# Mutating a minibinder against the GST C-terminal domain of Drosophila melanogaster probable maleylacetoacetate isomerase 2

Target sequence: DVHKRAKVREIVEIICSGIQPLQNLIVLIHVGEEKKKEWAQHWITRGFRAVEKALSTSAGKYCVGDEISMADCCLVPQVFNARRFHVDLRPYPIILRIDRELESNPAFRAAHPSNQPDCPP

Starting binder sequence: GRRYLRFVDANGNRYAVRIIRPDRSNPALRPFYELIARILDLDSPDDIPDDIIQRIFSAYGIYSDIRRLQ

Folding the sequences together gives this model.
């Protein structure tokens, strides 16, 4: 399914090449404690706008149709980080729906940071 | 816990940072690694390239505050 694989790659690259490098630990230390929230919010919002647009043509139950793909594996952690930085997610209803759909999935629950031994309350 | 990193910047300020790191041996993460292996059409989660695991867990970004240790 070449068409679906291309859509998966598009969404993965938006998240992993477009958002992740700009919110990574070294960059956030560089911008400083006072500004790291606004910095992260800016790039996450910009990236989520692009992801939501891509999802408007690709999404079914999940990011691309009805099968879980690498796009979902990258999206869920990015939504978690968006909430960590208090990004307003209301403009991204497809992202929110998919994140909610995957919330009960055992594989994603296993990976969720709140289920790690050292997670703060 | 074990996921704390400590470093010192060029000005001598000390920090503690908690990040999520891939741990291929953590049995609690096995279901997620099995899902990834199925998506990549691999025979075993042990065959997942390390860079793929790091890309996914790097998407979680900073999962706790950077704290200055002074």

All structures and effects on binding here are computed, not measured, and reflect how a structure prediction model judges each interface.

## Design 1: p.Arg18Glu + p.Pro31Ile

By the model, this design is about as likely to bind as its parent, the starting binder, which stays in place. On binder strand 2, Arg18 forms a salt bridge and a backbone hydrogen bond with target Asp118. Glu18 reverses the charge and loses both. In binder helix 1, Ile31 lies against target Pro106 and Ala107, where proline meets Ala107 and Ala110. The salt bridge appears dispensable, unless other changes offset its loss.

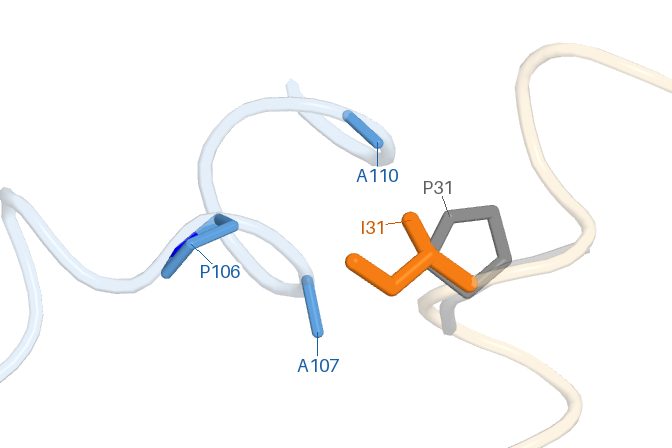
The p.Pro31Ile site beside target Pro106, Ala107 and Ala110, with the old side chain gray, the new one orange and target residues blue. Each close-up shows one of several predicted models, with close polar atoms joined by dashes; some don't hold up in repeat predictions, and the text doesn't count them.

## Design 2: p.Gly1Glu + p.Ile39Phe + p.Phe57Tyr + p.Ile66Leu

These mutations make binding less likely in the model, and are dropped. No reliable placement emerges, so only the parent's contacts offer clues. Ile39 in binder helix 1 fits against target Ile68, Ser69 and Met70, where a rigid phenyl ring may be too bulky. Binder Ile66 rests on target Leu25, Phe57 grazes target Ala111, and Gly1 has no lasting partner.

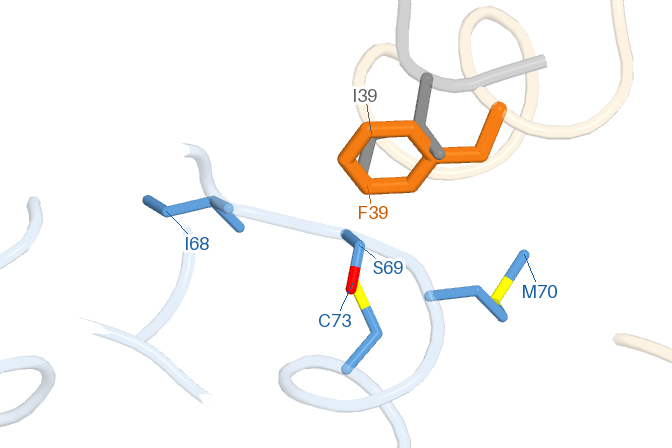
The p.Ile39Phe site with target Ile68, Ser69, Met70 and Cys73.

## Design 3: p.Arg18Ile + p.Ala59Ser + p.Asp65Thr

The predicted chance of binding hardly moves, and the parent stands. Binder Ile18 trades the salt bridge for nonpolar contact with target Pro120. In binder helix 2, Ser59 keeps alanine's contact with target Pro77 but not Gln20, and its hydroxyl finds no steady partner. Binder Thr65, like the aspartate, only brushes target Arg84.

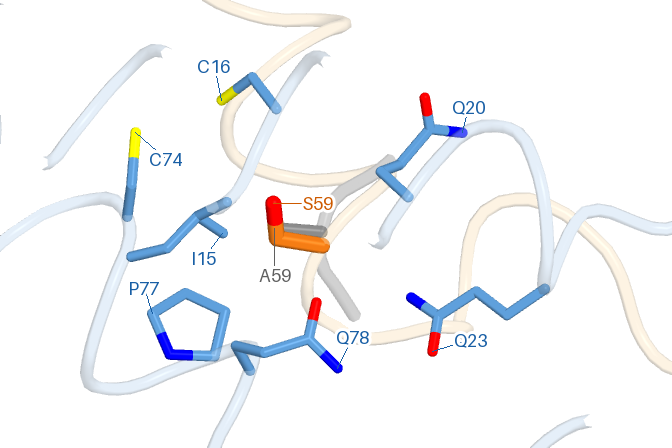
The p.Ala59Ser site with target Ile15, Cys16, Gln20, Gln23, Cys74, Pro77 and Gln78.

## Design 4: p.Arg55Met + p.Ala59Thr + p.Tyr60Val + p.Asp65Tyr

The model finds this design less likely to bind and cannot place it with confidence, so it is discarded. Three mutations fall in binder helix 2. Methionine cannot make Arg55's salt bridge to target Glu13, threonine adds a branch beside target Gln20 and Pro77, and valine removes the Tyr60 ring from target Pro77, Phe80 and Pro113. Any of these could contribute, as could the bulkier binder Tyr65 near target Arg84.

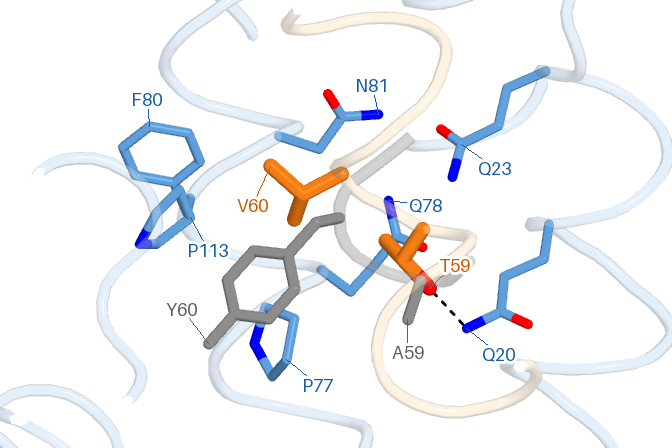
The p.Ala59Thr + p.Tyr60Val sites with target Gln20, Gln23, Pro77, Gln78, Phe80, Asn81 and Pro113.

## Design 5: p.Arg18Ile + p.Asp65Thr

Binding is predicted to be about as likely as before, and the parent is retained. Neither new side chain holds a target contact, and binder Phe7 and Tyr63 lose touch with target Ile29 and Phe80, respectively. This is design 3 without p.Ala59Ser, so the serine adds little in that setting. Once more, losing the Arg18 salt bridge has no evident cost.

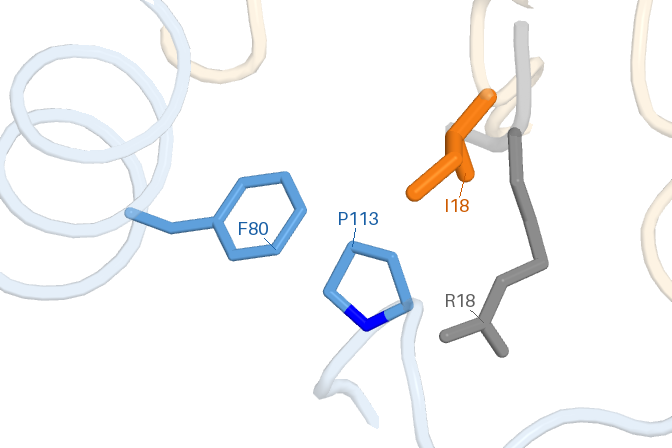
The p.Arg18Ile site with target Phe80 and Pro113, the old binder overlaid on the new pose.

## Design 6: p.Phe32Val + p.Leu35Trp + p.Arg55Met + p.Ala59Tyr

This combination is less likely to bind, by the model, and is set aside without a dependable pose. In the parent's helix 1, Phe32 and Leu35 together cover a nonpolar target patch of Ile68, Cys73, Ala107, Phe108 and Ala111. Valine may underfill it while tryptophan crowds it. Binder helix 2 also loses the Arg55 salt bridge and takes a large ring at 59, so no single cause can be assigned.

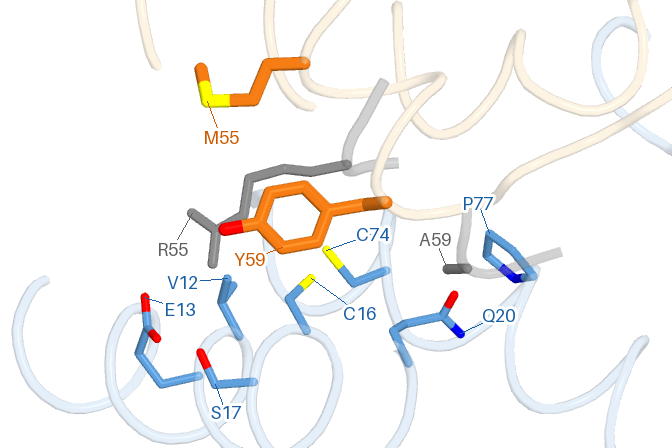
The p.Ala59Tyr + p.Arg55Met sites with target Val12, Glu13, Cys16, Ser17, Gln20, Cys74 and Pro77, the variant overlaid on the parent's pose.

## Design 7: p.Ala59Ser + p.Ile62Asn + p.Ser64Gln

The model rates this design more likely to bind, and it becomes the parent. The binder shifts, and its Ser59 now hydrogen bonds to target Gln20, Gln23 and Gln78 while still touching Pro77. Binder Gln64, on strand 3, reaches target Leu25, whereas loop residue Asn62 gives up isoleucine's faint contacts. Since the same serine does little in design 3, its hydrogen bonds may depend on the accompanying mutations and the new pose.

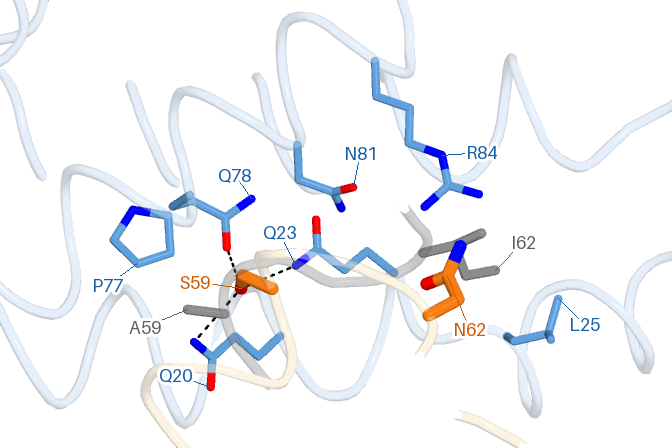
The p.Ala59Ser + p.Ile62Asn sites with target Gln20, Gln23, Leu25, Pro77, Gln78, Asn81 and Arg84.

## Design 8: p.Val8Ala + p.Asn26Thr + p.Tyr60Arg

Predicted binding becomes less likely, no convincing pose is found, and design 7 remains the parent. Binder Val8 and Asn26 have little or no target contact, which points suspicion at position 60. A flexible, charged arginine is probably a poor substitute for a ring lying on target Pro77, Phe80 and Pro113.

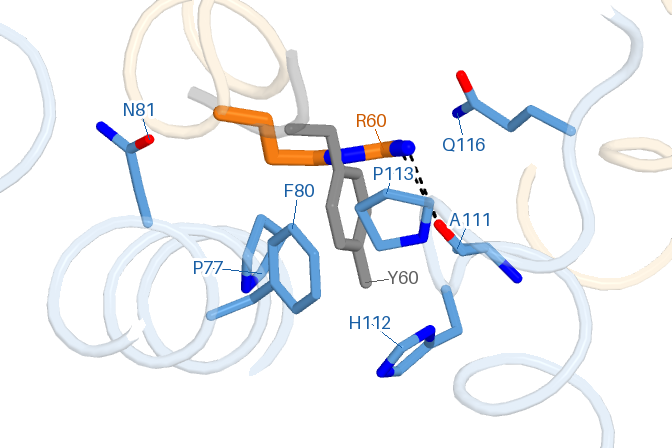
The p.Tyr60Arg site with target Pro77, Phe80, Asn81, Ala111, His112, Pro113 and Gln116.

## Design 9: p.Ile39Leu + p.Ser59Ala + p.Gln64Ile

With these mutations the binder is less likely to bind, by the model, and none is kept. Binder Leu39 and Ile64 meet the same target residues as their predecessors. The clearest difference is binder Ala59, which touches target Pro77 and Gln78 but cannot hydrogen bond through its side chain. Removing the hydroxyl without adding nonpolar bulk plausibly leaves this site poorly satisfied.

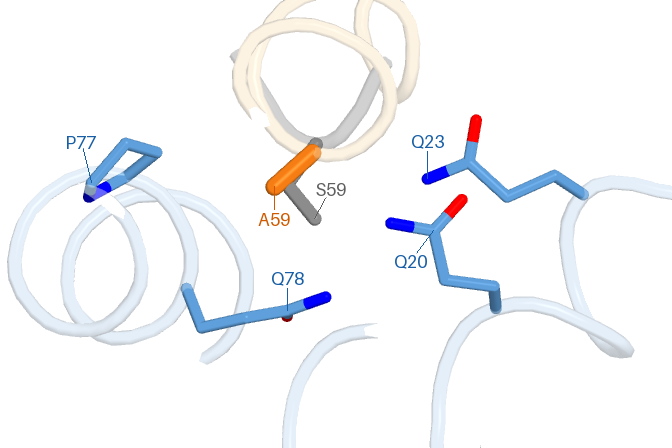
The p.Ser59Ala site with target Gln20, Gln23, Pro77 and Gln78.

## Design 10: p.Ala10Arg + p.Ser59Leu

Binding becomes more likely in the model, and this design takes over as parent. Binder Leu59 gives up serine's hydrogen bonds but extends across target Ile15, Gln20, Cys74 and Pro77. Burying a leucine in this largely nonpolar pocket may more than repay the loss. In a binder loop, Arg10 hydrogen bonds to the backbone of target Val31, where alanine has no steady contact. Either mutation could drive the gain.

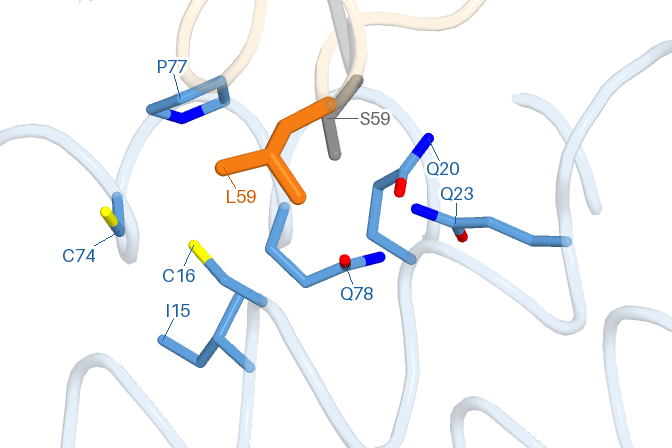
The p.Ser59Leu site with target Ile15, Cys16, Gln20, Gln23, Cys74, Pro77 and Gln78.

## Design 11: p.Leu40Val + p.Ile56Phe + p.Leu59Phe

The prediction is a design less likely to bind, so the parent is unchanged. In binder helix 2, both new rings meet target Met70 and Cys73, and Phe59 leaves target Ile15 and Gln20. The pose shifts and helix 1 loses contacts: shorter Val40 no longer holds target Met70, Phe32 leaves target Phe108, and Ile39 leaves target Ile68. The added bulk may be prying that helix away.

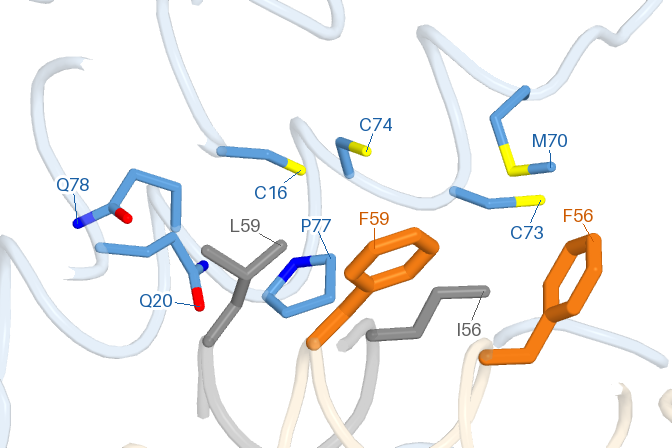
The p.Leu59Phe + p.Ile56Phe sites with target Cys16, Gln20, Met70, Cys73, Cys74, Pro77 and Gln78.

## Design 12: p.Ile20His + p.Asn26Phe + p.Ala28Met + p.Ile66Leu

This set lowers the modelled likelihood of binding and is not carried forward. Binder loop residues His20 and Phe26 lose their predecessors' glancing contacts, and binder Leu66 only skims target Leu25, where isoleucine sits firmly. Binder Met28 gains contact with target Asn115. These small peripheral changes do not clearly explain the result.

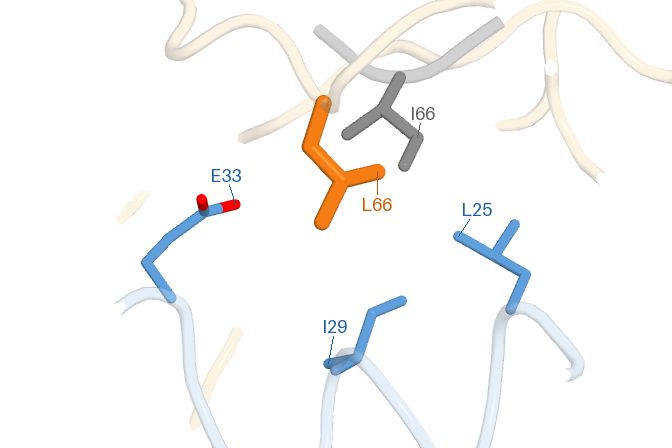
The p.Ile66Leu site with target Leu25, Ile29 and Glu33.

## Design 13: p.Ile20Arg + p.Ile36Leu + p.Ser58Ala + p.Ile66Ala

By the model, this design is more likely to bind, making it the new parent. Binder Arg20 is long enough to hydrogen bond to the backbone of target Asp118 and lie against Pro120. In binder helix 1, Leu36 settles onto target Met70 and Cys73, which isoleucine only grazes. Both are plausible contributors. Binder Ala58 stays marginal beside target Gln20, and Ala66 loosens its hold on target Leu25, so that contact alone is unlikely to explain design 12.

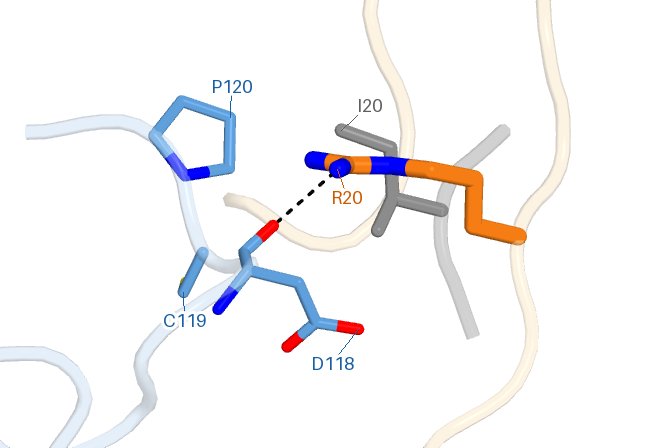
The p.Ile20Arg site with target Asp118, Cys119 and Pro120.

## Design 14: p.Pro31Arg + p.Ala58Lys + p.Tyr60Trp

The model sees little difference in the chance of binding, and design 13 stays the parent. Binder Trp60 preserves tyrosine's contacts, including a backbone hydrogen bond to target Arg84, and spreads onto target Val76, Ala111 and His112. Binder Lys58 leans on target Gln20, and Arg31 moves from target Ala110 to Pro106 and Ala107. A larger aromatic seems tolerated at 60, though the extra contact brings no net gain.

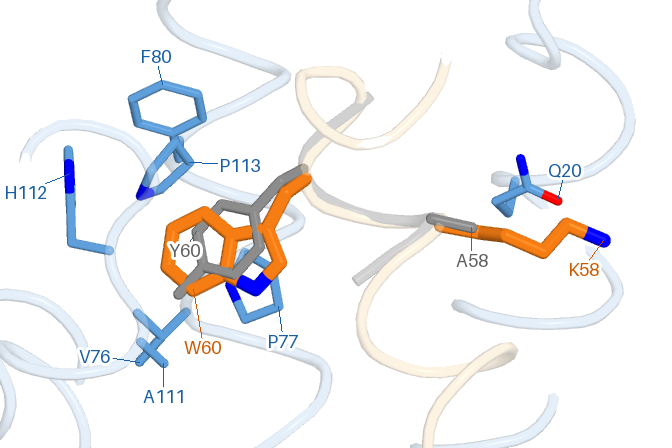
The p.Tyr60Trp + p.Ala58Lys sites with target Gln20, Val76, Pro77, Phe80, Ala111, His112 and Pro113.

## Design 15: p.Asn26Ser + p.Leu29Ala + p.Gln54Asp

These mutations leave the binder more likely to bind, by the model, and all pass into the next parent. None adds a firm contact itself: binder Ser26 and Asp54 have no steady partner, and Ala29 in helix 1 relaxes leucine's contact with target Gln116. Elsewhere, binder Pro22 now meets target Gln116, Asn62 meets target Arg84, and Tyr63 hydrogen bonds to the backbone of target Ala111. Smaller side chains may let these loops settle closer, but the link is indirect.

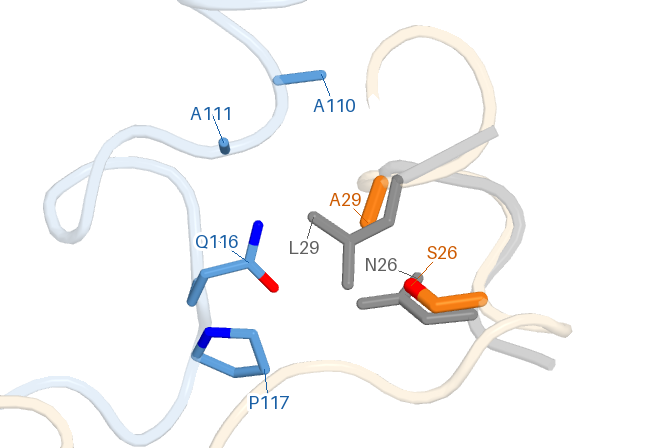
The p.Leu29Ala + p.Asn26Ser sites with target Ala110, Ala111, Gln116 and Pro117.

## Design 16: p.Leu5Ser + p.Tyr60His

The model judges this pair far less likely to bind, and it is dropped. On binder strand 1, Ser5 loses leucine's nonpolar contact with target Ile26. Binder His60 still touches target Pro77, Phe80 and Pro113, but the backbone hydrogen bond to Arg84 disappears. Its smaller, more polar ring probably covers that surface less well, although the two mutations cannot be separated.

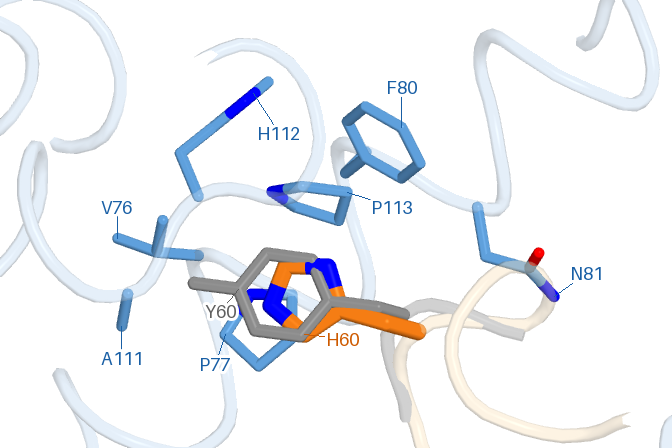
The p.Tyr60His site with target Val76, Pro77, Phe80, Asn81, Ala111, His112 and Pro113.

## Design 17: p.Val17Gly + p.Phe57Ile + p.Tyr60Glu

Here too, predicted binding is far less likely, and the parent holds. Binder Glu60 keeps tyrosine's partners, but places a carboxylate against a nonpolar surface, where shedding water is probably costly. Binder Ile57 loses phenylalanine's contact with target Ala111, and Gly17 may destabilize strand 2. The pose shifts, with binder Leu35 leaving target Ala107 and Leu40 leaving target Met70.

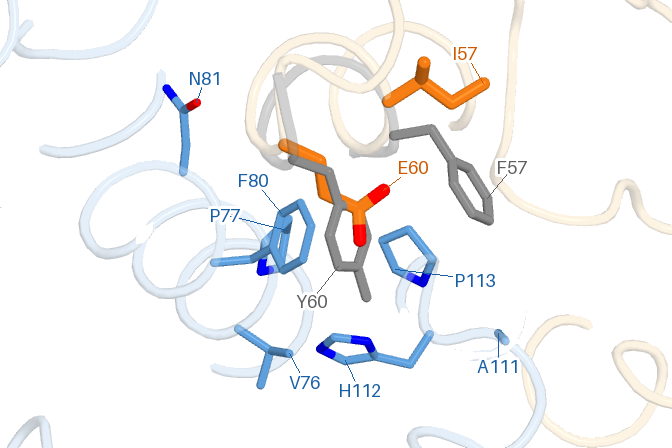
The p.Tyr60Glu + p.Phe57Ile sites with target Val76, Pro77, Phe80, Asn81, Ala111, His112 and Pro113.

## Design 18: p.Leu5Trp + p.Phe32Leu + p.Leu36Thr + p.Tyr60Ile

This design is much less likely to bind in the model, lacks a trustworthy pose, and is discarded. The binder loses the Phe32 ring from target Ala107 and Ala111 and the Tyr60 ring from target Pro77, Phe80 and Pro113. It also gains a polar threonine beside target Met70 and a bulky tryptophan beside target Ile26. Disturbing so many nonpolar contacts together probably leaves too little to anchor it.

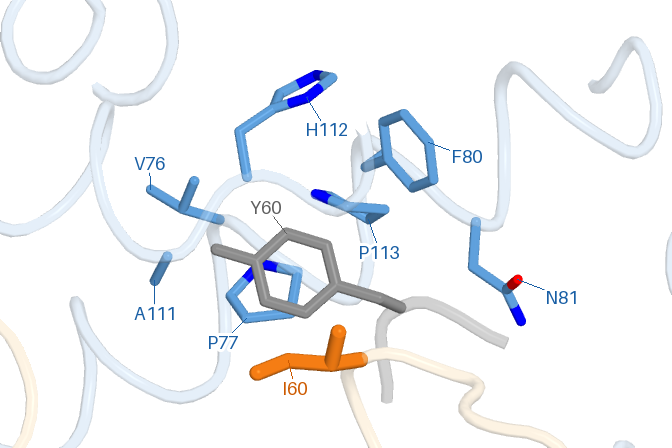
The p.Tyr60Ile site with target Val76, Pro77, Phe80, Asn81, Ala111, His112 and Pro113.

## The resulting binder

Design 15 is the best overall, combining its own mutations with those retained from designs 7, 10 and 13. By the model, it is far more likely to bind than the starting binder, and its interface is confidently predicted.

Final sequence: GRRYLRFVDRNGNRYAVRIRRPDRSSPAARPFYELLARILDLDSPDDIPDDIIDRIFALYGNYQDARRLQ

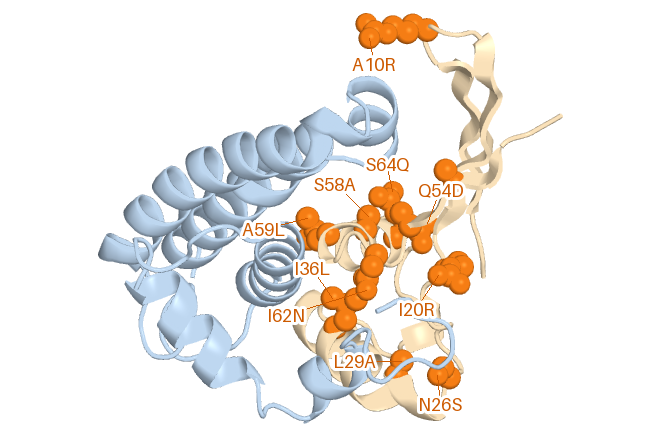
The whole final complex, with the target pale blue, the binder pale orange and side chains that differ from the start as orange spheres.

## What this target wants

The predictions favor a nonpolar center built on two binder helices, though every lesson comes from mutations made in groups. In helix 1, Phe32 and Leu35 cover the patch around target Ala107, while medium aliphatic side chains at 36, 39 and 40 join helix 2's Ile56 around target Met70. Binder position 59 does best with leucine in the pocket of target Ile15, Gln20, Cys74 and Pro77. Position 60 favors a large aromatic, tyrosine or tryptophan, over target Pro77, Phe80 and Pro113.

At the edges, binder Leu5 and Phe7 supply nonpolar cover for target Ile26 and Ile29. Binder Arg20, Asn62 and Tyr63 hydrogen bond to the target backbone, and Gln64 to target Asn24. Small residues at binder 26 and 29 accompany a predicted gain, while the Arg18 salt bridge appears optional.

The predictions disfavor designs with charged, smaller polar or aliphatic replacements at binder 60, aromatic rings at 35, 39, 56 or 59, or smaller side chains at 5, 32 or 40.